The binder covers a patch of the bacterial enzyme molybdopterin adenylyltransferase where short helices meet surface loops. Small nonpolar side chains lie there among polar and charged ones. All structures and outcomes described here are computational predictions about the interface, not measurements.

Target sequence: MLRVGILTVSDRATAGVYEDRGGPAVRDFCEANLADHAGGWEPHSRVVPDEPPQIREAVLDLINEGCRLIIATGGTGPTARDVTPEAILPLLDKELPGFAEKMRADAWDEVPTAILARQACGVRGNALILTLPGSPKAIPQCLGAVWGAVPHCLKLIADNRPADV

The starting design is a 76-residue minibinder: SWRRINERLRERLADDPELLMLVGYLMFHADDPELDDIVDELDAELASDDPNEEAVDEYIDRLIEFAERYRREQQQ

Here is the predicted structure of the unmutated complex.
Amino acid sequence: MLRVGILTVSDRATAGVYEDRGGPAVRDFCEANLADHAGGWEPHSRVVPDEPPQIREAVLDLINEGCRLIIATGGTGPTARDVTPEAILPLLDKELPGFAEKMRADAWDEVPTAILARQACGVRGNALILTLPGSPKAIPQCLGAVWGAVPHCLKLIADNRPADV
Amino acid sequence: SWRRINERLRERLADDPELLMLVGYLMFHADDPELDDIVDELDAELASDDPNEEAVDEYIDRLIEFAERYRREQQQ
């Protein structure tokens, strides 16, 4: 059983102003790409505001629930309210900058402003953490760009000690 | 992919490259339901076998209006 943490970072979704569309986009991608995963998979979902303490708490809670893959969406742009990288980077044991580099490079051919994204990606314990832009259309493009490496990364870190809580 | 949408935006906004870049930024980074709905409708129309060009133009007008509104709000 692969537990996938799905974290939406959005002030407006947390406030109930509108329905979260980022989380469902991640879940749809996982259904299409983890259908053949041995032992199955299940989503563990959270929605939090653009506040670093709550982002960090949600990530740590998802790790405690046994999530091995955590996909956070939103808060990766360059504005003052975009704080997801600052919340996530201190949690990482090892940063894997190639994930963000590939996501931006693949998007660049169609959307030059993709280089303004500040995705933080890396490993904490036996969990792989990926952050993505908040746009529902950008989510499958970014995940698709890097998905070839994700199952192998999860296999390599499977015997790492779970993160201290 | 974004290709079909971006080809139409480049044609429509050839004389306003700053606005073209802003629309692209918003489509990739913003999590806004109004924007998401417009993008989804435009993508679906452009993916059809025989796109309705009047509908395409209307959706692009709505994208441009969204971006212009965003730009005015940032300047205040």
């Amino acid at each position: 059983m692969l537990r996938v943490g799905i974290l939406t970072v959005s002030d407006r979704a947390t406030a109930g102003v509108y329905e979260d569309r980022g989380g469902p986009a991640v879940r749809d991608f996982c259904e299409a790409n983890l259908a053949d995963h041995a032992g199955g998979w299940e989503p563990h979902s959270r929605v939090v505001p653009d506040e670093p303490p709550q982002i960090r708490e949600a990530v740590l809670d998802l790790i405690n629930e046994g999530c091995r893959l955590i996909i956070a969406t939103g808060g990766t742009g360059p504005t003052a309210r975009d704080v997801t990288p600052e919340a996530i980077l201190p949690l990482l044991d090892k940063e894997l900058p190639g994930f963000a580099e590939k996501m931006r490079a693949d998007a660049w051919d169609e959307v030059p402003t993709a280089i303004l994204a500040r995705q933080a990606c890396g490993v904490r314990g036996n969990a792989l953490i990926l952050t993505l832009p908040g746009s529902p259309k950008a989510i499958p493009q970014c995940l698709g760009a890097v998905w070839g490496a994700v199952p192998h990364c999860l296999k390599l870190i499977a015997d790492n000690r779970p993160a201290d809580v | 992919s974004w290709r079909r949408i971006n080809e139409r935006l480049r044609e429509r906004l050839a004389d306003d490259p700053e606005l073209l870049m802003l629309v692209g930024y918003l489509m990739f980074h913003a999590d806004d339901p109004e924007l998401d709905d417009i993008v989804d409708e435009l993508d679906a129309e452009l993916a059809s076998d025989d796109p309705n060009e009047e509908a395409v133009d209307e959706y692009i007008d709505r994208l441009i209006e969204f971006a212009e509104r965003y730009r005015r709000e940032q300047q205040q």

The model cannot place this design on the target with confidence. It serves as the current lead until a mutant improves on it. Substitutions always refer to the binder.

## Mutant 1: Y25F/D43P

Binder Tyr25 sits in helix 2 and Asp43 in helix 3, neither with known contacts. The model suggests that Y25F/D43P lowers affinity. The binder still has no reliable placement. Proline may disturb helix 3, but its effect cannot be separated from the loss of the tyrosine hydroxyl.

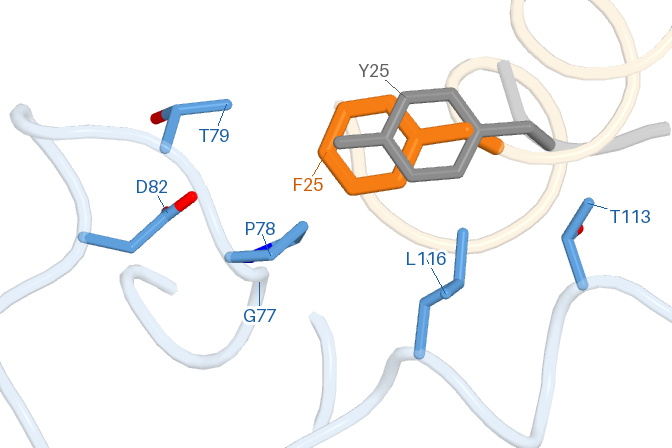
Y25F near target Pro78, Thr113 and Leu116, with the old side chain gray, the new one orange and target residues blue. Only one of the repeated predictions is pictured each time, with dashes for its possible hydrogen bonds; the text follows the consensus of the predictions, so the two can differ.

## Mutant 2: F28P/D36L

Binder Phe28, in helix 2, and Asp36, in helix 3, also have no assignable partners yet. Edited by F28P/D36L, the binder is predicted to bind less strongly. Its position remains unresolved. Proline lacks the backbone NH that a helix uses, which could contribute.

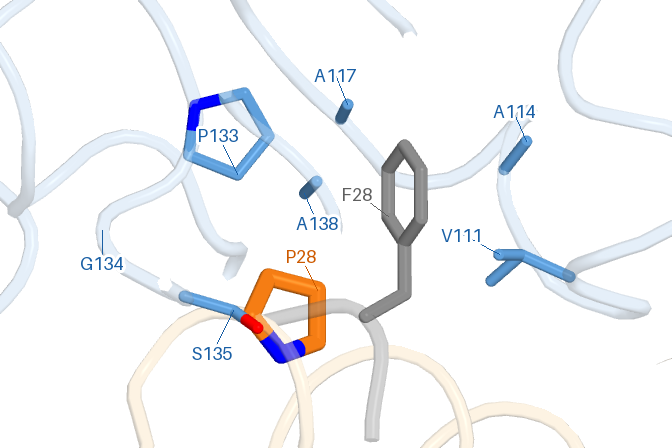
F28P near target Val111, Ala114, Pro133 and Ala138.

## Mutant 3: W2F/D32H

Binder Trp2 is in helix 1 and Asp32 in the loop after helix 2, both without established contacts. With W2F/D32H, the binder is expected to bind more tightly, and this mutant becomes the current lead.

A credible complex now appears. Phe2 lies against target Glu110, Val111, Lys137 and Ala138, with a backbone hydrogen bond to Glu110. His32 rests on target Tyr18 and hydrogen-bonds to it. The smaller ring at position 2 may fit better, though either substitution could be responsible.

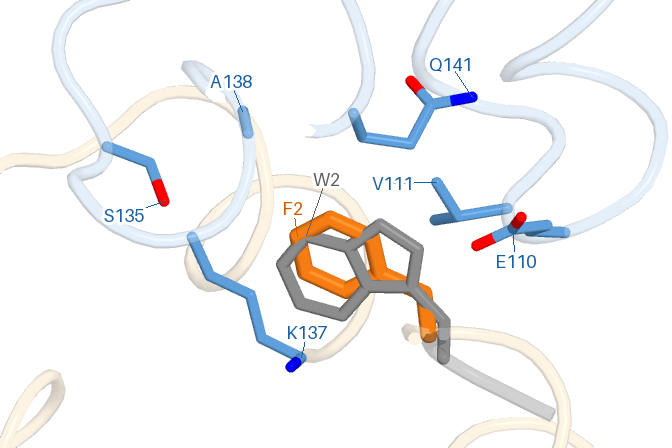
W2F near target Glu110, Val111, Lys137 and Ala138.

## Mutant 4: D43Q

In the current lead, Asp43 forms a salt bridge with target Lys137. Bearing D43Q, the binder is predicted to bind less strongly. The model no longer settles on a placement. Glutamine is longer and neutral, so losing the charge pair is a plausible cause.

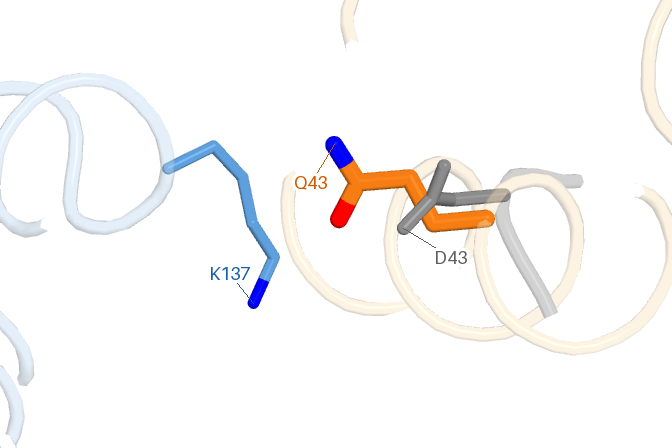
D43Q near target Lys137.

## Mutant 5: D36Y/D37N

In helix 3, binder Asp36 touches target Pro136 and Asp37 pairs with target Arg21. Following D36Y/D37N, the modelled binding is less tight, and the docking becomes uncertain. Removing two negative charges near an arginine may be the cost, as may the bulk of tyrosine.

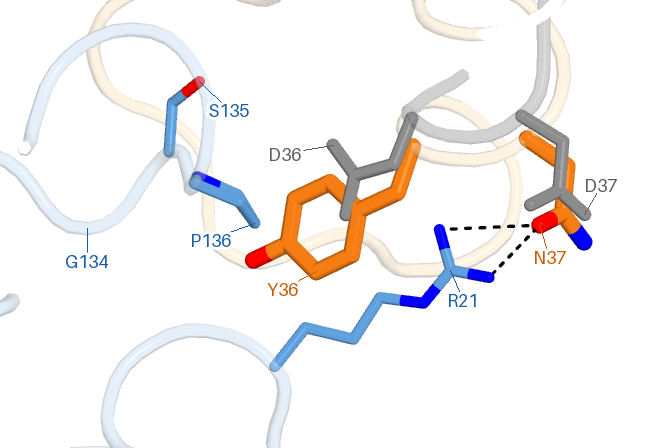
D36Y/D37N near target Arg21 and Pro136.

## Mutant 6: F28L

Binder Phe28 nestles among target Ala107, Val111, Ala114, Pro133, Ala138 and Cys142. The model suggests that F28L leaves affinity far lower than before. No dependable complex remains. Leucine is also hydrophobic, so this pocket probably needs the size and flat shape of the ring.

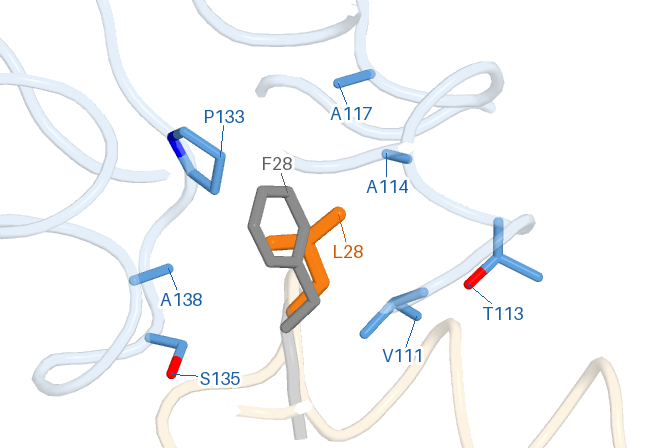
F28L near target Val111, Ala114, Pro133 and Ala138.

## Mutant 7: F2Q/D43Y

Binder Phe2 covers target Val111 and its neighbours, while Asp43 pairs with target Lys137. With F2Q/D43Y, the binder is predicted to bind less strongly, and its placement is in doubt. Both a nonpolar contact and a charge pair are given up, and either loss could matter.

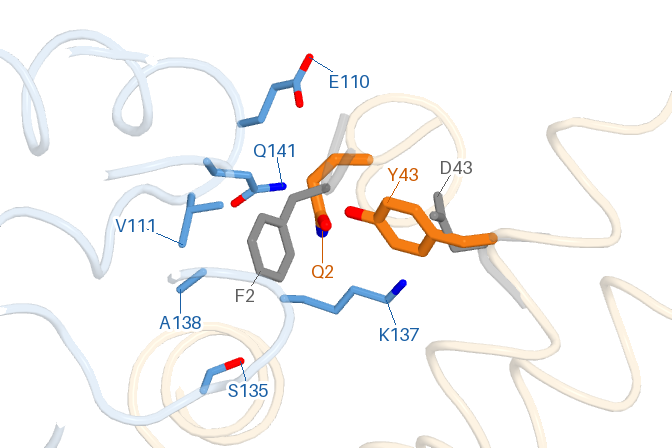
F2Q near target Glu110, Val111, Lys137 and Ala138.

## Mutant 8: H29Y

Binder His29, in helix 2, hydrogen-bonds to the backbone of target Thr113 and touches Leu116 and Ala117. With H29Y, the binder is expected to bind less tightly. The model cannot position it reliably. Tyrosine may not match the compact shape and polar ring of histidine here.

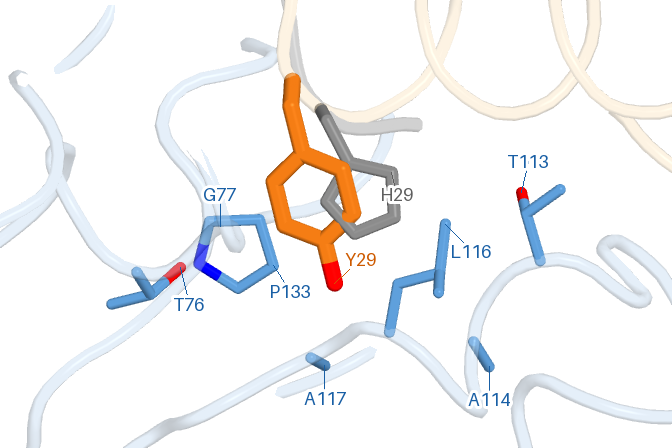
H29Y near target Thr113, Leu116 and Ala117.

## Mutant 9: R3E/P33Q

Binder Arg3, in helix 1, hydrogen-bonds to the backbone of target Asp109 and lies against Glu110. Pro33, opening helix 3, touches target Tyr18 and makes a backbone hydrogen bond to Arg21. Bearing R3E/P33Q, the binder has a weaker predicted hold.

Glu3 brings a negative charge close to target Glu110, and Gln33 keeps only the Tyr18 contact. Both hydrogen bonds disappear, and binder Asp31 leaves target Pro136. Repulsion is a likely contributor, though it is not isolated.

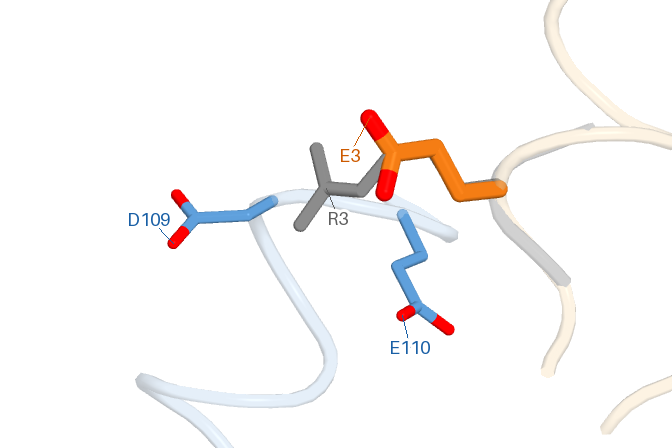
R3E near target Asp109 and Glu110.

## Mutant 10: F2S/H29L

Binder Phe2 lies over target Val111 and Ala138, and His29 bonds to the target Thr113 backbone. Following F2S/H29L, predicted binding is much weaker, with no trustworthy placement. Serine offers little nonpolar surface and leucine's side chain cannot hydrogen-bond, so both sites may suffer.

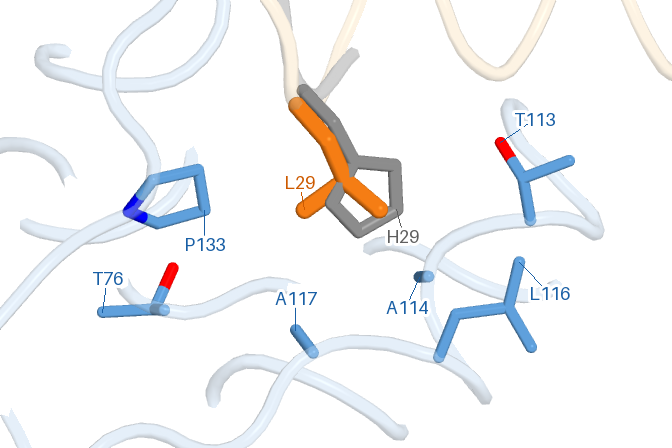
H29L near target Thr113, Leu116 and Ala117.

## Mutant 11: F2H/Y25F

Binder Phe2 sits by target Val111. Tyr25 lies against target Pro78, Thr113 and Leu116, with a backbone hydrogen bond to Thr113. The model suggests that F2H/Y25F lowers affinity sharply, and the complex becomes uncertain. Histidine may be too polar for position 2. The contacts show no clear role for the Tyr25 hydroxyl, although Y25F also appears in mutant 1.

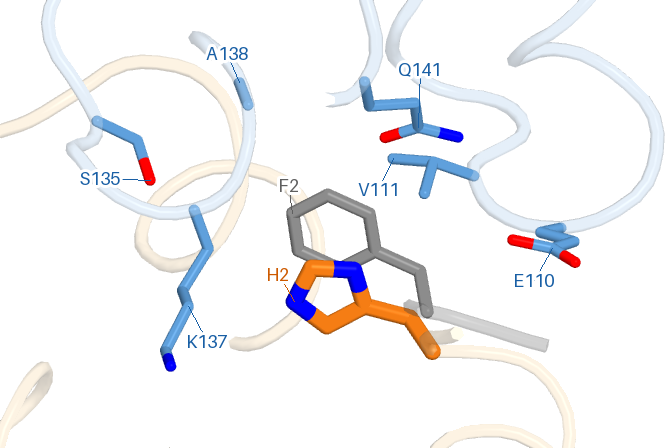
F2H near target Glu110, Val111, Lys137 and Ala138.

## Mutant 12: F28T/D43E

Binder Phe28 fills the target's nonpolar pocket, and Asp43 pairs with target Lys137. Edited by F28T/D43E, the binder is predicted to bind much less strongly. It has no convincing position. Threonine probably underfills the pocket, which would mask any effect of the longer acid at position 43.

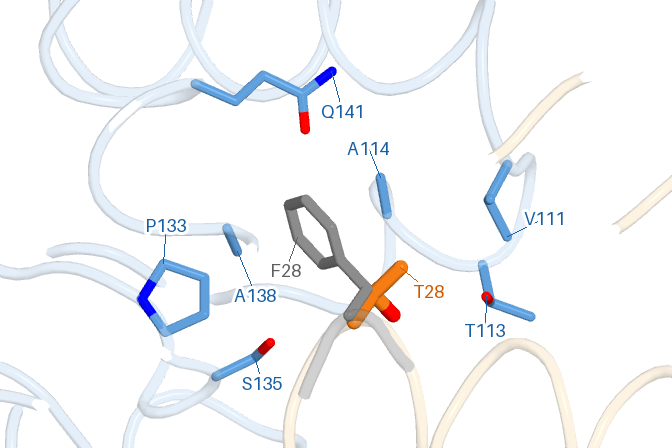
F28T near target Val111, Ala114, Pro133 and Ala138.

## Mutant 13: F28L/P33V

Binder Phe28 occupies the pocket, while Pro33 meets target Tyr18 and Arg21. With F28L/P33V, the binder is expected to bind far less tightly, and its docking is unresolved. F28L alone causes a large drop, so little can be learned about valine.

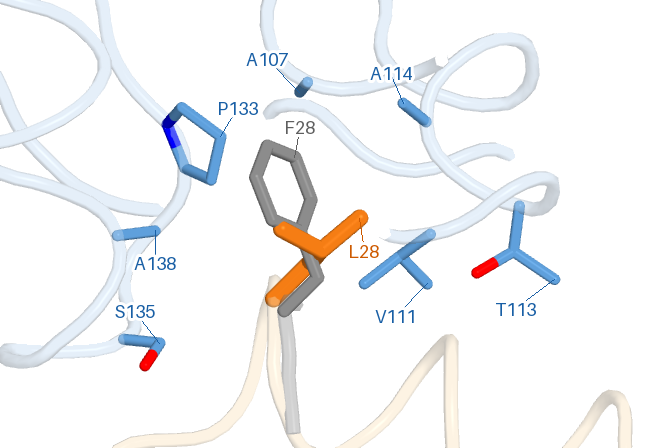
F28L near target Ala107, Val111, Ala114 and Pro133.

## Mutant 14: F2M/P33E

Binder Phe2 touches target Glu110, Val111, Lys137 and Ala138, and Pro33 meets target Tyr18 and Arg21. Bearing F2M/P33E, the binder is predicted to bind with roughly unchanged strength, so the current lead stays.

Met2 retains only Val111 and Lys137. Glu33 stays on Tyr18 and forms a salt bridge with Arg21. Binder Asp31 shifts from target Pro136 to Tyr18, Asp36 hydrogen-bonds to Tyr18, and Asp40 pairs with Lys137. These polar gains may offset reduced packing at position 2.

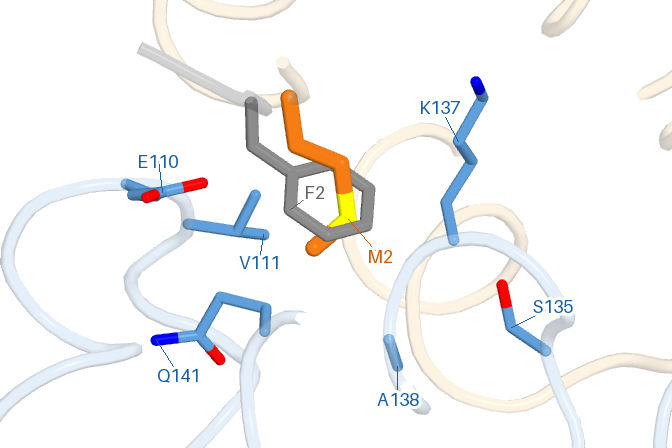
F2M near target Glu110, Val111, Lys137 and Ala138.

## Mutant 15: R3K/F28L

Binder Arg3 bonds to the backbone of target Asp109, and Phe28 sits in the pocket. Following R3K/F28L, the modelled binding is far weaker, without a reliable placement. Lysine keeps the positive charge, and the loss of the ring is probably enough to explain the result.

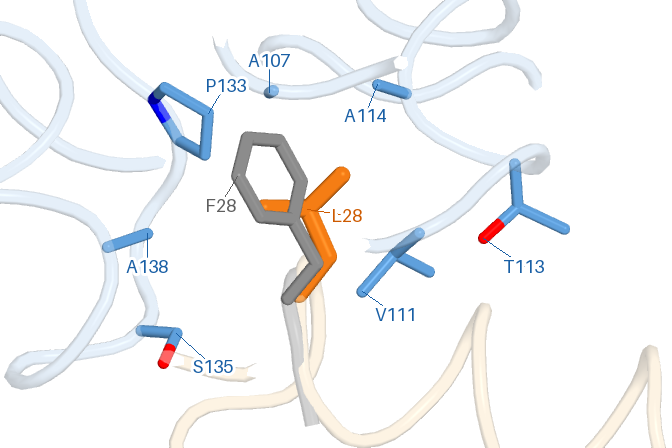
F28L near target Val111, Ala114, Pro133 and Ala138.

## Mutant 16: A30S/H32D

In the loop after helix 2, binder Ala30 grazes target Ser135, and His32 rests on target Tyr18 and hydrogen-bonds to it. The model suggests that A30S/H32D raises affinity greatly, making this mutant the current lead.

Ser30 only brushes target Gly134, Ser135 and Pro136. Asp32, the starting residue restored, touches Tyr18 without the hydrogen bond. Binder Asp31 now lies against Tyr18, hydrogen-bonds to it and to target Ser10, and escapes the like charge of target Asp20. Binder His29 loses its Thr113 bond and Leu116 contact. The gain plausibly comes from a loop that seats Asp31 better, but neither substitution can be credited alone.

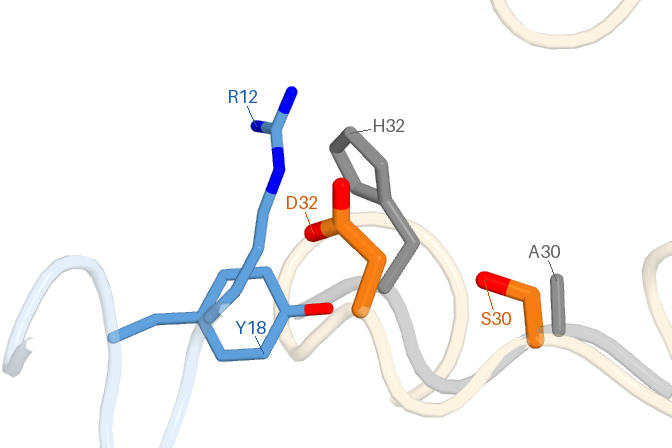
H32D and A30S, with target Arg12 and Tyr18.

## Mutant 17: G24L

Binder Gly24, in helix 2, offers only a backbone hydrogen bond to target Thr113. With G24L, the binder is predicted to bind more strongly, and this mutant becomes the current lead.

Leu24 keeps that bond and adds packing against target Val111 and Pro112, while binder Met21 loses touch with Thr113. Leucine probably covers nonpolar surface that glycine leaves bare, and it also suits a helix better.

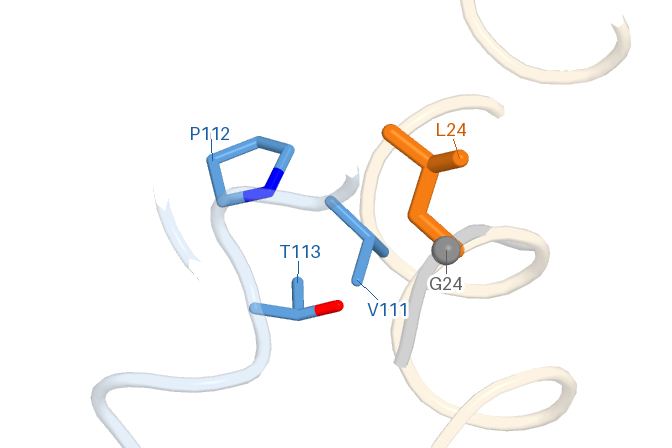
G24L near target Val111, Pro112 and Thr113.

## Mutant 18: N6F/L24Q

Binder Asn6, in helix 1, hydrogen-bonds to the backbone of target Glu110. Leu24 touches target Val111 and Pro112 and bonds to Thr113. With N6F/L24Q, the binder is expected to bind less tightly.

Phe6 lies against Glu110 and Val111 without the hydrogen bond, and Gln24 keeps only Pro112. Binder Phe2 loses Glu110 and Ala138, and Arg3 loses its bond to Asp109. New contacts from binder Ser1, Met21 and His29 apparently do not compensate. The added ring may displace helix 1, while glutamine may suit the nonpolar patch poorly.

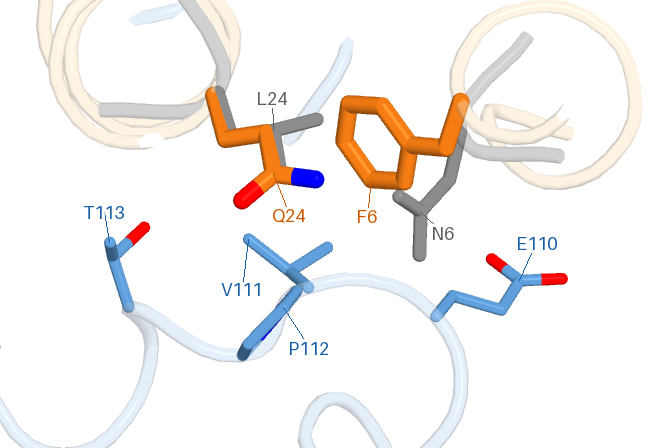
L24Q and N6F near target Glu110, Val111, Pro112 and Thr113.

## The best design

Mutant 17 is the best overall, carrying W2F/G24L/A30S relative to the start. Its interface is modelled with confidence, and its predicted binding is far stronger than the starting design's.

Final sequence: SFRRINERLRERLADDPELLMLVLYLMFHSDDPELDDIVDELDAELASDDPNEEAVDEYIDRLIEFAERYRREQQQ

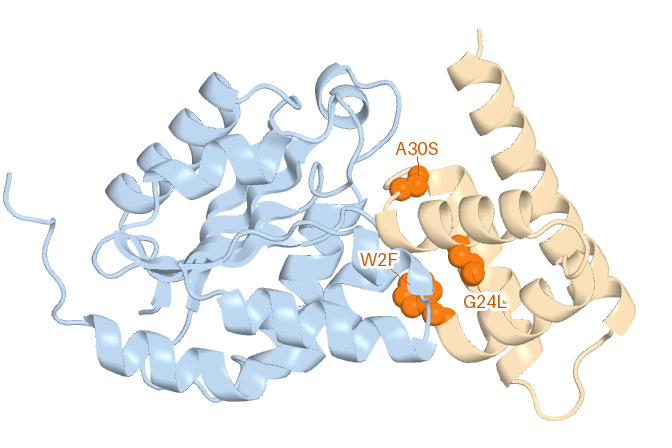
The final complex, with the target pale blue, the binder pale orange and side chains that differ from the start as orange spheres.

## What the target wants

The predictions favor a nonpolar centre. Binder Phe28 fills the pocket formed by target Ala107, Val111, Ala114, Pro133 and Ala138. Leu24 covers target Val111 and Pro112, and Tyr25 lies on Pro78, Thr113 and Leu116. Position 2 suits phenylalanine, with methionine tolerated alongside P33E.

At the edges, they favor matched polar groups. Binder Arg3 and Asn6 bond to the backbone at target Asp109 and Glu110, and Asp31 bonds to target Ser10 and Tyr18. Binder Asp36, Asp37 and Asp40 supply negative charge opposite target Arg21 and Lys137.

The clearest thing to avoid is a smaller side chain at position 28. Single substitutions also argue against tyrosine at 29 and glutamine at 43. Paired substitutions caution, less firmly, against polar residues at 2 or 24, an acid at 3, a bulky ring at 6 and removing the acids at 36 and 37.